# A minibinder against a CoA-binding domain-containing protein

The surface covered on the target, a CoA-binding domain-containing protein, was made of a loop running into a helix, together with neighboring loops, the end of a strand and a second helix. It offered a mixture of hydrophobic and charged side chains.

Target sequence: MSYSDTFLKDILTRTRVIAVVGISTNPVRPSHYVSRFLHQRGYRIIPVNPAHVGQTLFGEEFRAGLSEIDVPVDMVDIFRRHDAVPSVVGAAMSHLPHLRTIWMQLGVQHAEAAAKAEAKGLDVVQDRCTKIEYERLLGAGVPLAEAIGG

Starting minibinder, 66 residues: QEPLTAEEEAAMRAFRDFTRKNWGASDESRLSAEQKASFALVLRIAERRGPSPDEMDEFLYNYVAQ

None of these binders was made or assayed, so every structure and every effect on binding is a prediction. Each candidate was built from the best sequence so far, the working design, and compared with it.

## The first and third helices

The first candidate changed binder Phe15 to Val and Thr19 to Tyr, both in the first helix. The starting design had no reliable placement on the target, so neither residue had contacts to describe. The pair scored below the start and was dropped. It could not be placed either, leaving no structural explanation.

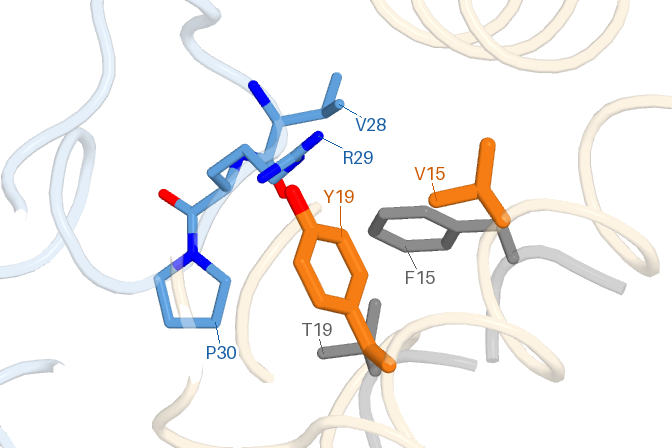
Binder Thr19 to Tyr and Phe15 to Val near target Val28, Arg29 and Pro30, with old side chains gray, new ones orange and target residues blue. The close-ups each come from a single predicted structure, whose polar contacts are dashed; some don't hold up in repeat predictions, and the text doesn't count them.

Still without a known docking position, binder Phe18 went to Tyr in the first helix and Tyr61 to Phe in the third. Predicted affinity increased greatly, and this became the working design. The binder now settled with Tyr18 against target Arg29 and Phe61 against target Tyr33 and Ile132. A ring without a hydroxyl plausibly suited that hydrophobic patch, although the credit could not be divided between the mutations.

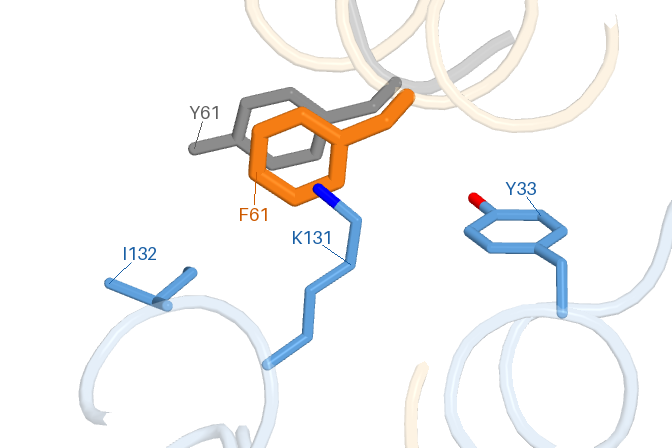
Binder Tyr61 to Phe beside target Tyr33, Lys131 and Ile132.

## The loop tryptophan

Binder Trp23, in the loop after the first helix, lay against target Pro30, Tyr33, Leu106 and Cys129. Binder Asp57, in the third helix, touched target Tyr33 and formed a salt bridge with Arg36. Changing Trp23 to Met and Asp57 to Trp was strongly disfavored by the calculation. No dependable complex emerged, perhaps because a broad ring and a charge pair went at once.

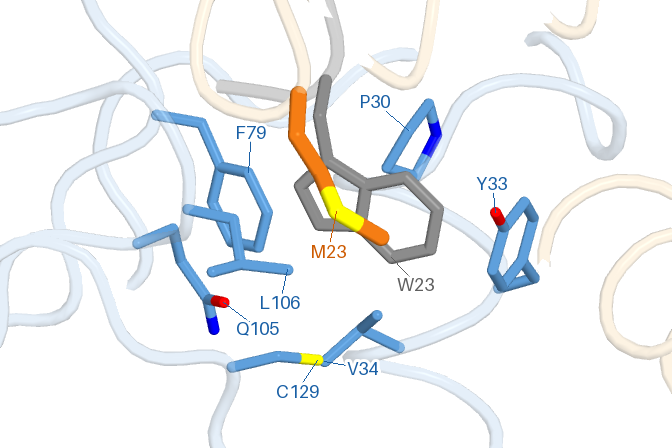
Binder Trp23 to Met among target Pro30, Tyr33, Leu106 and Cys129.

Binder Trp23 to Leu altered the same hydrophobic contact alone. It scored far below the working design, and the binder's position became uncertain. Leucine is also nonpolar, so the site probably needed the reach and flat face of an aromatic ring.

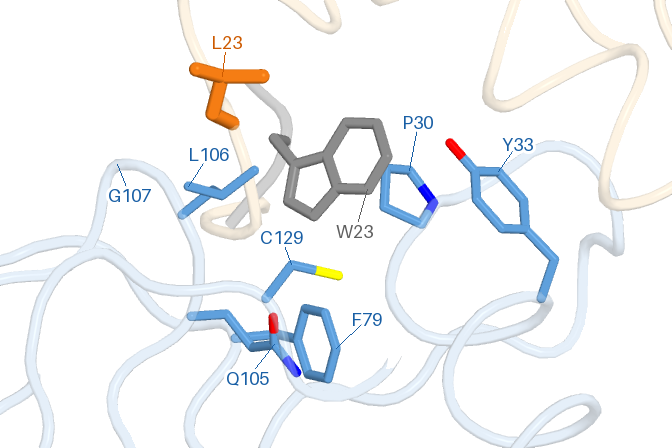
Binder Trp23 to Leu with target Pro30, Tyr33, Phe79, Leu106 and Cys129.

## The second and third helices

The next candidate combined Leu43 to Lys with Asp57 to Asn. Binder Leu43, in the second helix, rested on target Pro27 and Val28, while Asp57 paired with target Arg36. The combination was expected to hurt badly and gave no trustworthy placement. Putting a charge on a nonpolar patch and neutralizing a salt bridge could each have contributed.

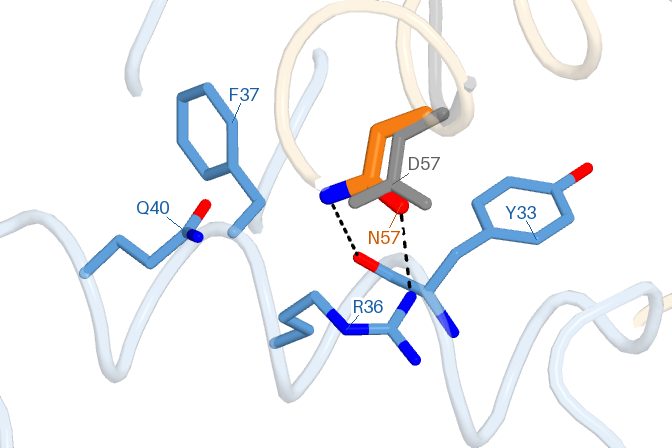
Binder Asp57 to Asn near target Tyr33, Arg36, Phe37 and Gln40.

Binder Asp54 to Ala removed a third-helix carboxylate that paired with target Arg41. Predicted affinity fell sharply, and the complex was no longer well defined. In this particular sequence, that salt bridge may have helped hold the binder in position.

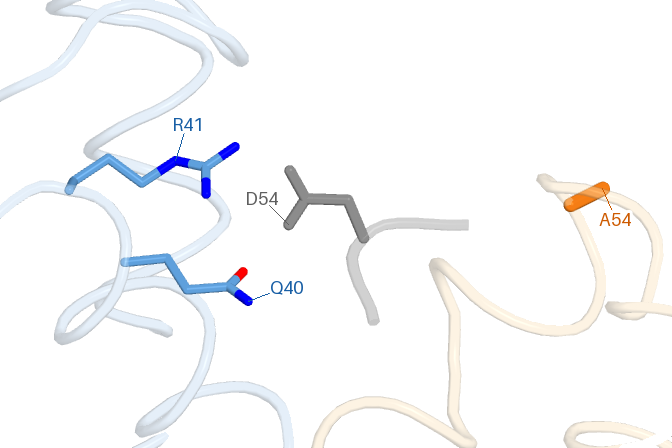
Binder Asp54 to Ala, overlaid on the earlier design's pose, beside target Gln40 and Arg41.

Near the end of the third helix, binder Ala65 made no consistent contact with the target. Ala65 to Met was strongly favored by the calculation and was carried forward. The methionine only grazed target Leu106 and Ile132, while elsewhere binder Glu28 gained a salt bridge with target Arg29. The longer side chain may have adjusted how the binder sat, since its own light contacts hardly explained so large an effect.

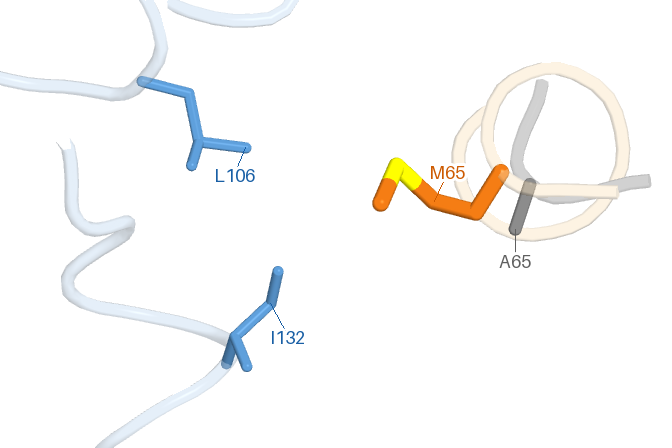
Binder Ala65 to Met next to target Leu106 and Ile132.

On this new background, binder Asp57, still meeting target Tyr33 and Arg36, was changed to Asn alone. The candidate scored far below the working design. Asparagine kept the Tyr33 contact but lost the salt bridge. Because the two side chains are nearly the same shape, charge was the likely difference.

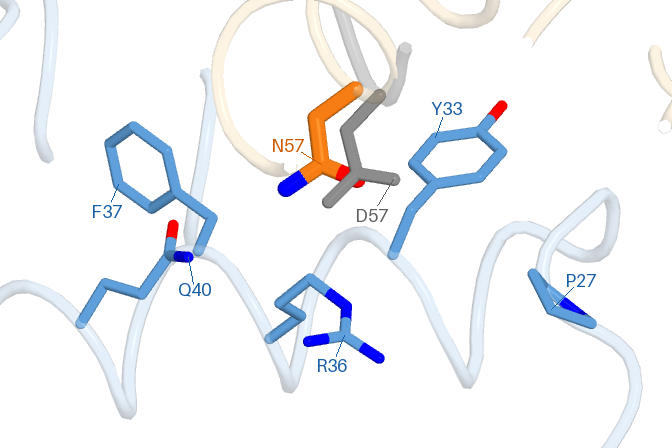
Binder Asp57 to Asn with target Pro27, Tyr33, Arg36, Phe37 and Gln40.

Binder Asp57 to Val was then paired with Phe61 to Tyr, at a ring that by now contacted target Tyr33, Lys131 and Ile132. A large decrease in predicted affinity followed. Val57 leaned on target Tyr33 and Arg36 without a charge pair, and Tyr61 traded Ile132 for a hydrogen bond to target Glu135. Binder Asp54 picked up target Arg36, and Trp23 gained packing. However, binder Thr19 and Glu28 lost their polar links to target Arg29, and binder Glu58 lost its salt bridge to target Lys131. The new contacts apparently did not repay those losses.

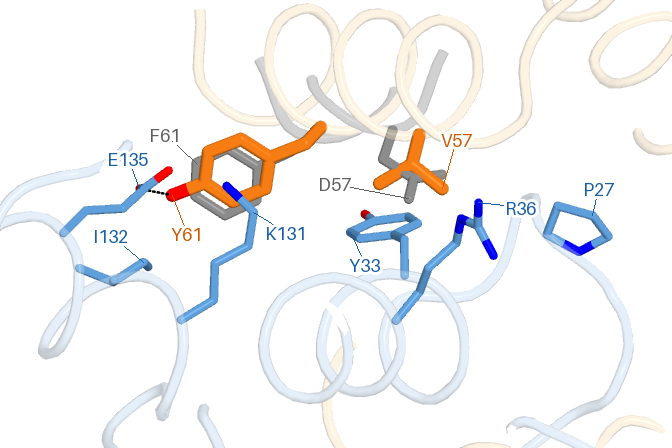
Binder Phe61 to Tyr and Asp57 to Val with target Tyr33, Arg36, Lys131, Ile132 and Glu135.

## The rim of the interface

Binder Phe15 sat against target Val28, and binder Asp54 now only brushed target Gln40 and Arg41. Phe15 to Val with Asp54 to Ala scored above the working design, and both mutations were kept. Val15 and Ala54 made slight contact with Val28 and Gln40, respectively, and binder Phe39 gained packing against target Arg29. Both mutations had appeared in disfavored candidates, so context evidently mattered. Asp54 no longer had a salt bridge to lose, and the smaller valine may have made room for Phe39, but neither effect was isolated.

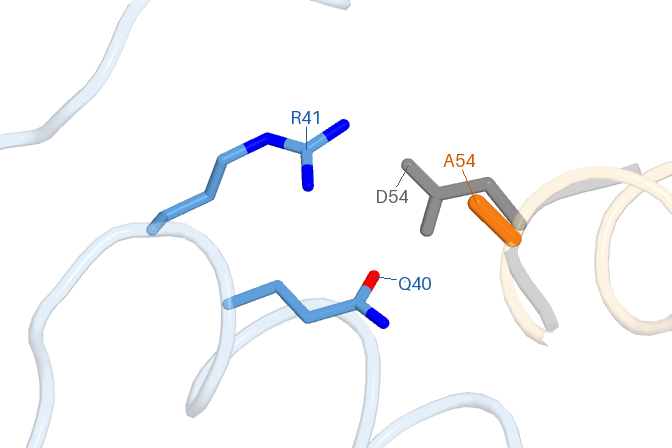
Binder Asp54 to Ala near target Gln40 and Arg41.

## The binder loop and its flanking helices

Binder Trp23 to Tyr came together with Ala25 to Asp. The tryptophan lay on target Pro30, Leu106 and Cys129, and the alanine skimmed target Phe79 and Arg81. Predicted affinity was essentially unchanged, so the working design stayed. Tyr23 kept the same partners, consistent with another aromatic ring serving here. Asp25 met target Arg81 and made a backbone hydrogen bond with Arg29, and binder Ser26 hydrogen-bonded to target Ser31, all without net benefit.

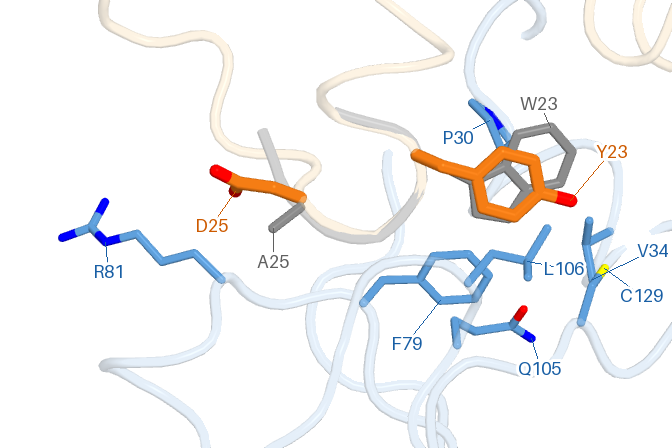
Binder Trp23 to Tyr and Ala25 to Asp among target Pro30, Phe79, Arg81, Leu106 and Cys129.

Another candidate changed that same Trp23 to Leu and binder Val42, a second-helix residue just reaching target Val28, to Tyr. The calculation disfavored it heavily. The binder adopted a different orientation, with Tyr42 against Val28 and Leu23 only glancing off target Arg29. As before, leucine seemed unable to anchor the loop, though the tyrosine may also have driven the shift.

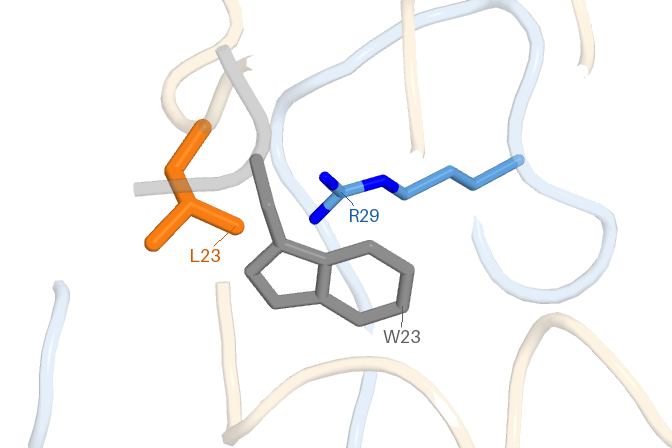
Binder Trp23 to Leu near target Arg29, with the old binder overlaid on the new pose.

Binder Thr19 hydrogen-bonded to target Arg29 and touched Pro30, while binder Phe39, in the second helix, covered target Val28 and Arg29. Thr19 to Phe with Phe39 to Ile was expected to hurt a great deal. Phe19 lay against Arg29 and Pro30 without the hydrogen bond, and Ile39 reached only Val28. Binder Tyr18, Asn22 and Glu28 all lost their hold on Arg29. Dismantling that network probably outweighed extra packing by Trp23 and a new hydrogen bond from Glu28 to target His52.

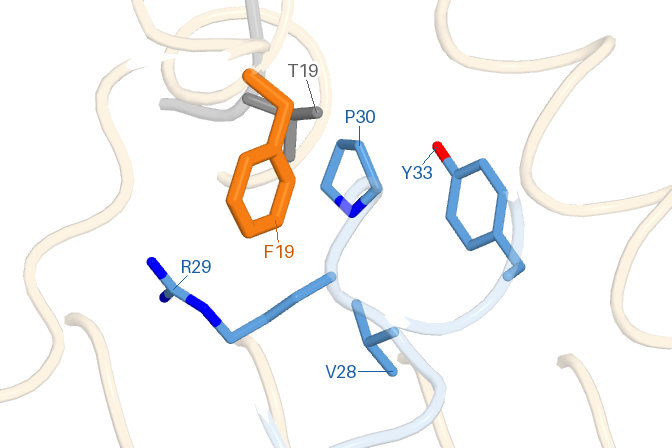
Binder Thr19 to Phe beside target Val28, Arg29, Pro30 and Tyr33.

Further along the binder loop, Ser26 went to Asn and Glu28 to Ala. The serine had no lasting target partner, whereas the glutamate hydrogen-bonded to target Ser24 and paired with Arg29. Predicted affinity dropped steeply, and the binder could not be positioned reliably. Losing the carboxylate was the likelier cause, although the mutations were not separated.

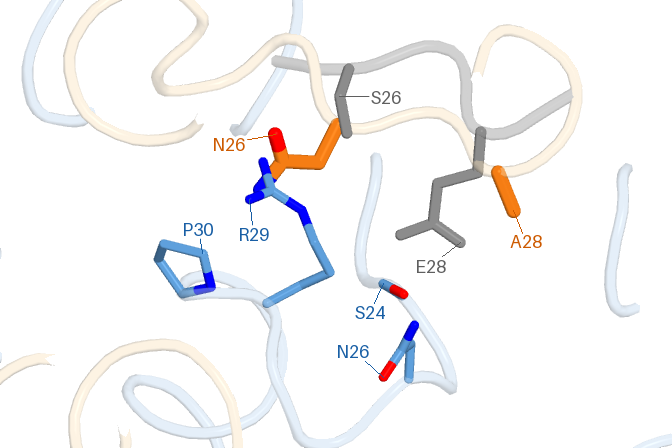
Binder Ser26 to Asn and Glu28 to Ala, overlaid on the earlier design's pose, with target Ser24, Asn26, Arg29 and Pro30.

Binder Gly24 made main-chain hydrogen bonds with the backbone of target Arg80 and Leu106. Gly24 to Glu scored about level with the working design and was not adopted. The glutamate instead lay against target Phe79, Arg80, Arg81 and Val108, while binder Trp23 exchanged target Cys129 for Phe79. The added packing may have roughly balanced the lost hydrogen bonds.

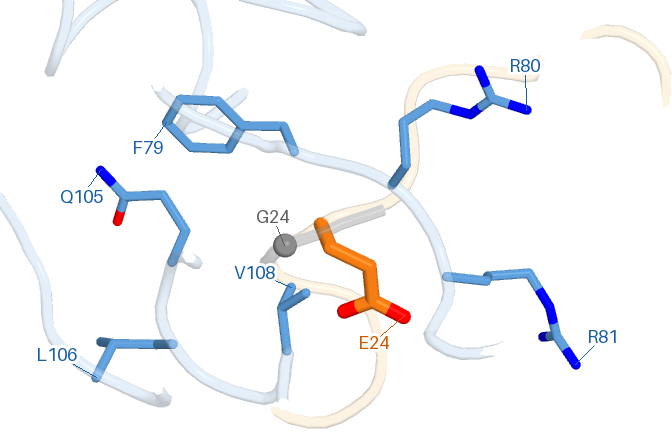
Binder Gly24 to Glu among target Phe79, Arg80, Arg81, Leu106 and Val108.

In the third helix, binder Leu60 nestled against target Val28 and Tyr33. Leu60 to Met decreased predicted affinity. Methionine kept both partners, and binder Trp23 and Asp27 gained contacts, but binder Tyr18, Thr19 and Asn22 lost theirs with target Arg29. The branched leucine may have seated the binder better for reaching that arginine.

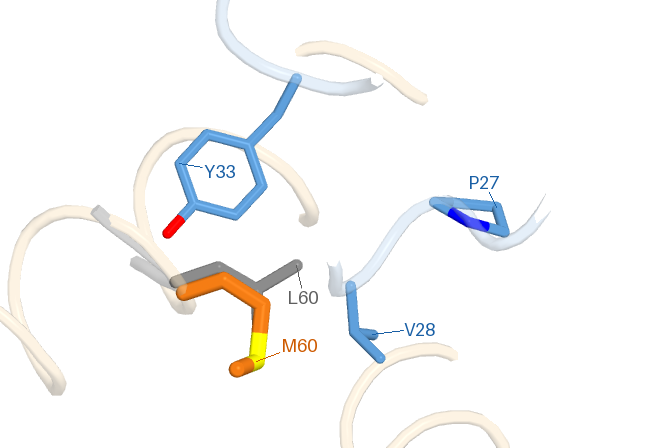
Binder Leu60 to Met near target Pro27, Val28 and Tyr33.

## The whole interface

The best design of the series carried Phe15 to Val, Phe18 to Tyr, Asp54 to Ala, Tyr61 to Phe and Ala65 to Met. It scored far above the start, and its interface was predicted with confidence.

Final sequence: QEPLTAEEEAAMRAVRDYTRKNWGASDESRLSAEQKASFALVLRIAERRGPSPAEMDEFLFNYVMQ

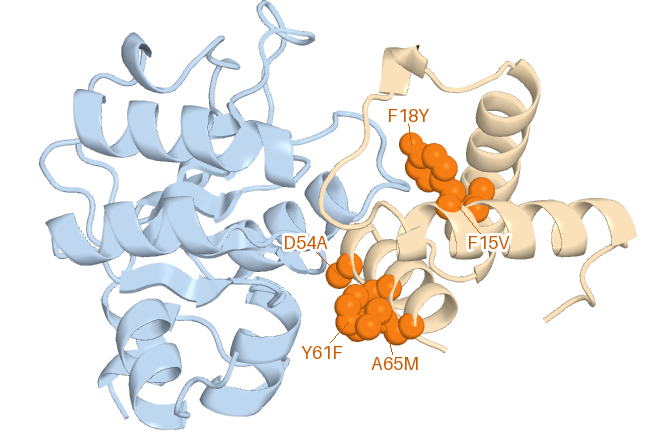
The final complex, with the target pale blue, the binder pale orange and side chains that differ from the start as orange spheres.

The predictions favored a binder that surrounded target Arg29, with aromatic packing from Tyr18 and Phe39, hydrogen bonds from Thr19 and Asn22, and a salt bridge from Glu28. They favored an aromatic ring at binder position 23 against target Pro30, Leu106 and Cys129, and nonpolar Leu43, Leu60 and Phe61 across target Pro27, Val28, Tyr33 and Ile132. Methionine was much preferred to alanine at binder position 65. A negative charge was preferred at binder position 57, opposite target Arg36, and binder Glu58 supplied another opposite target Lys131.

Binder positions 24 and 25 appeared to tolerate an acidic side chain, while the value of Asp54 depended on the surrounding sequence. The changes to avoid, by these calculations, were a nonaromatic residue at 23, a neutral one at 57, methionine at 60, and mutations that stripped contacts from target Arg29.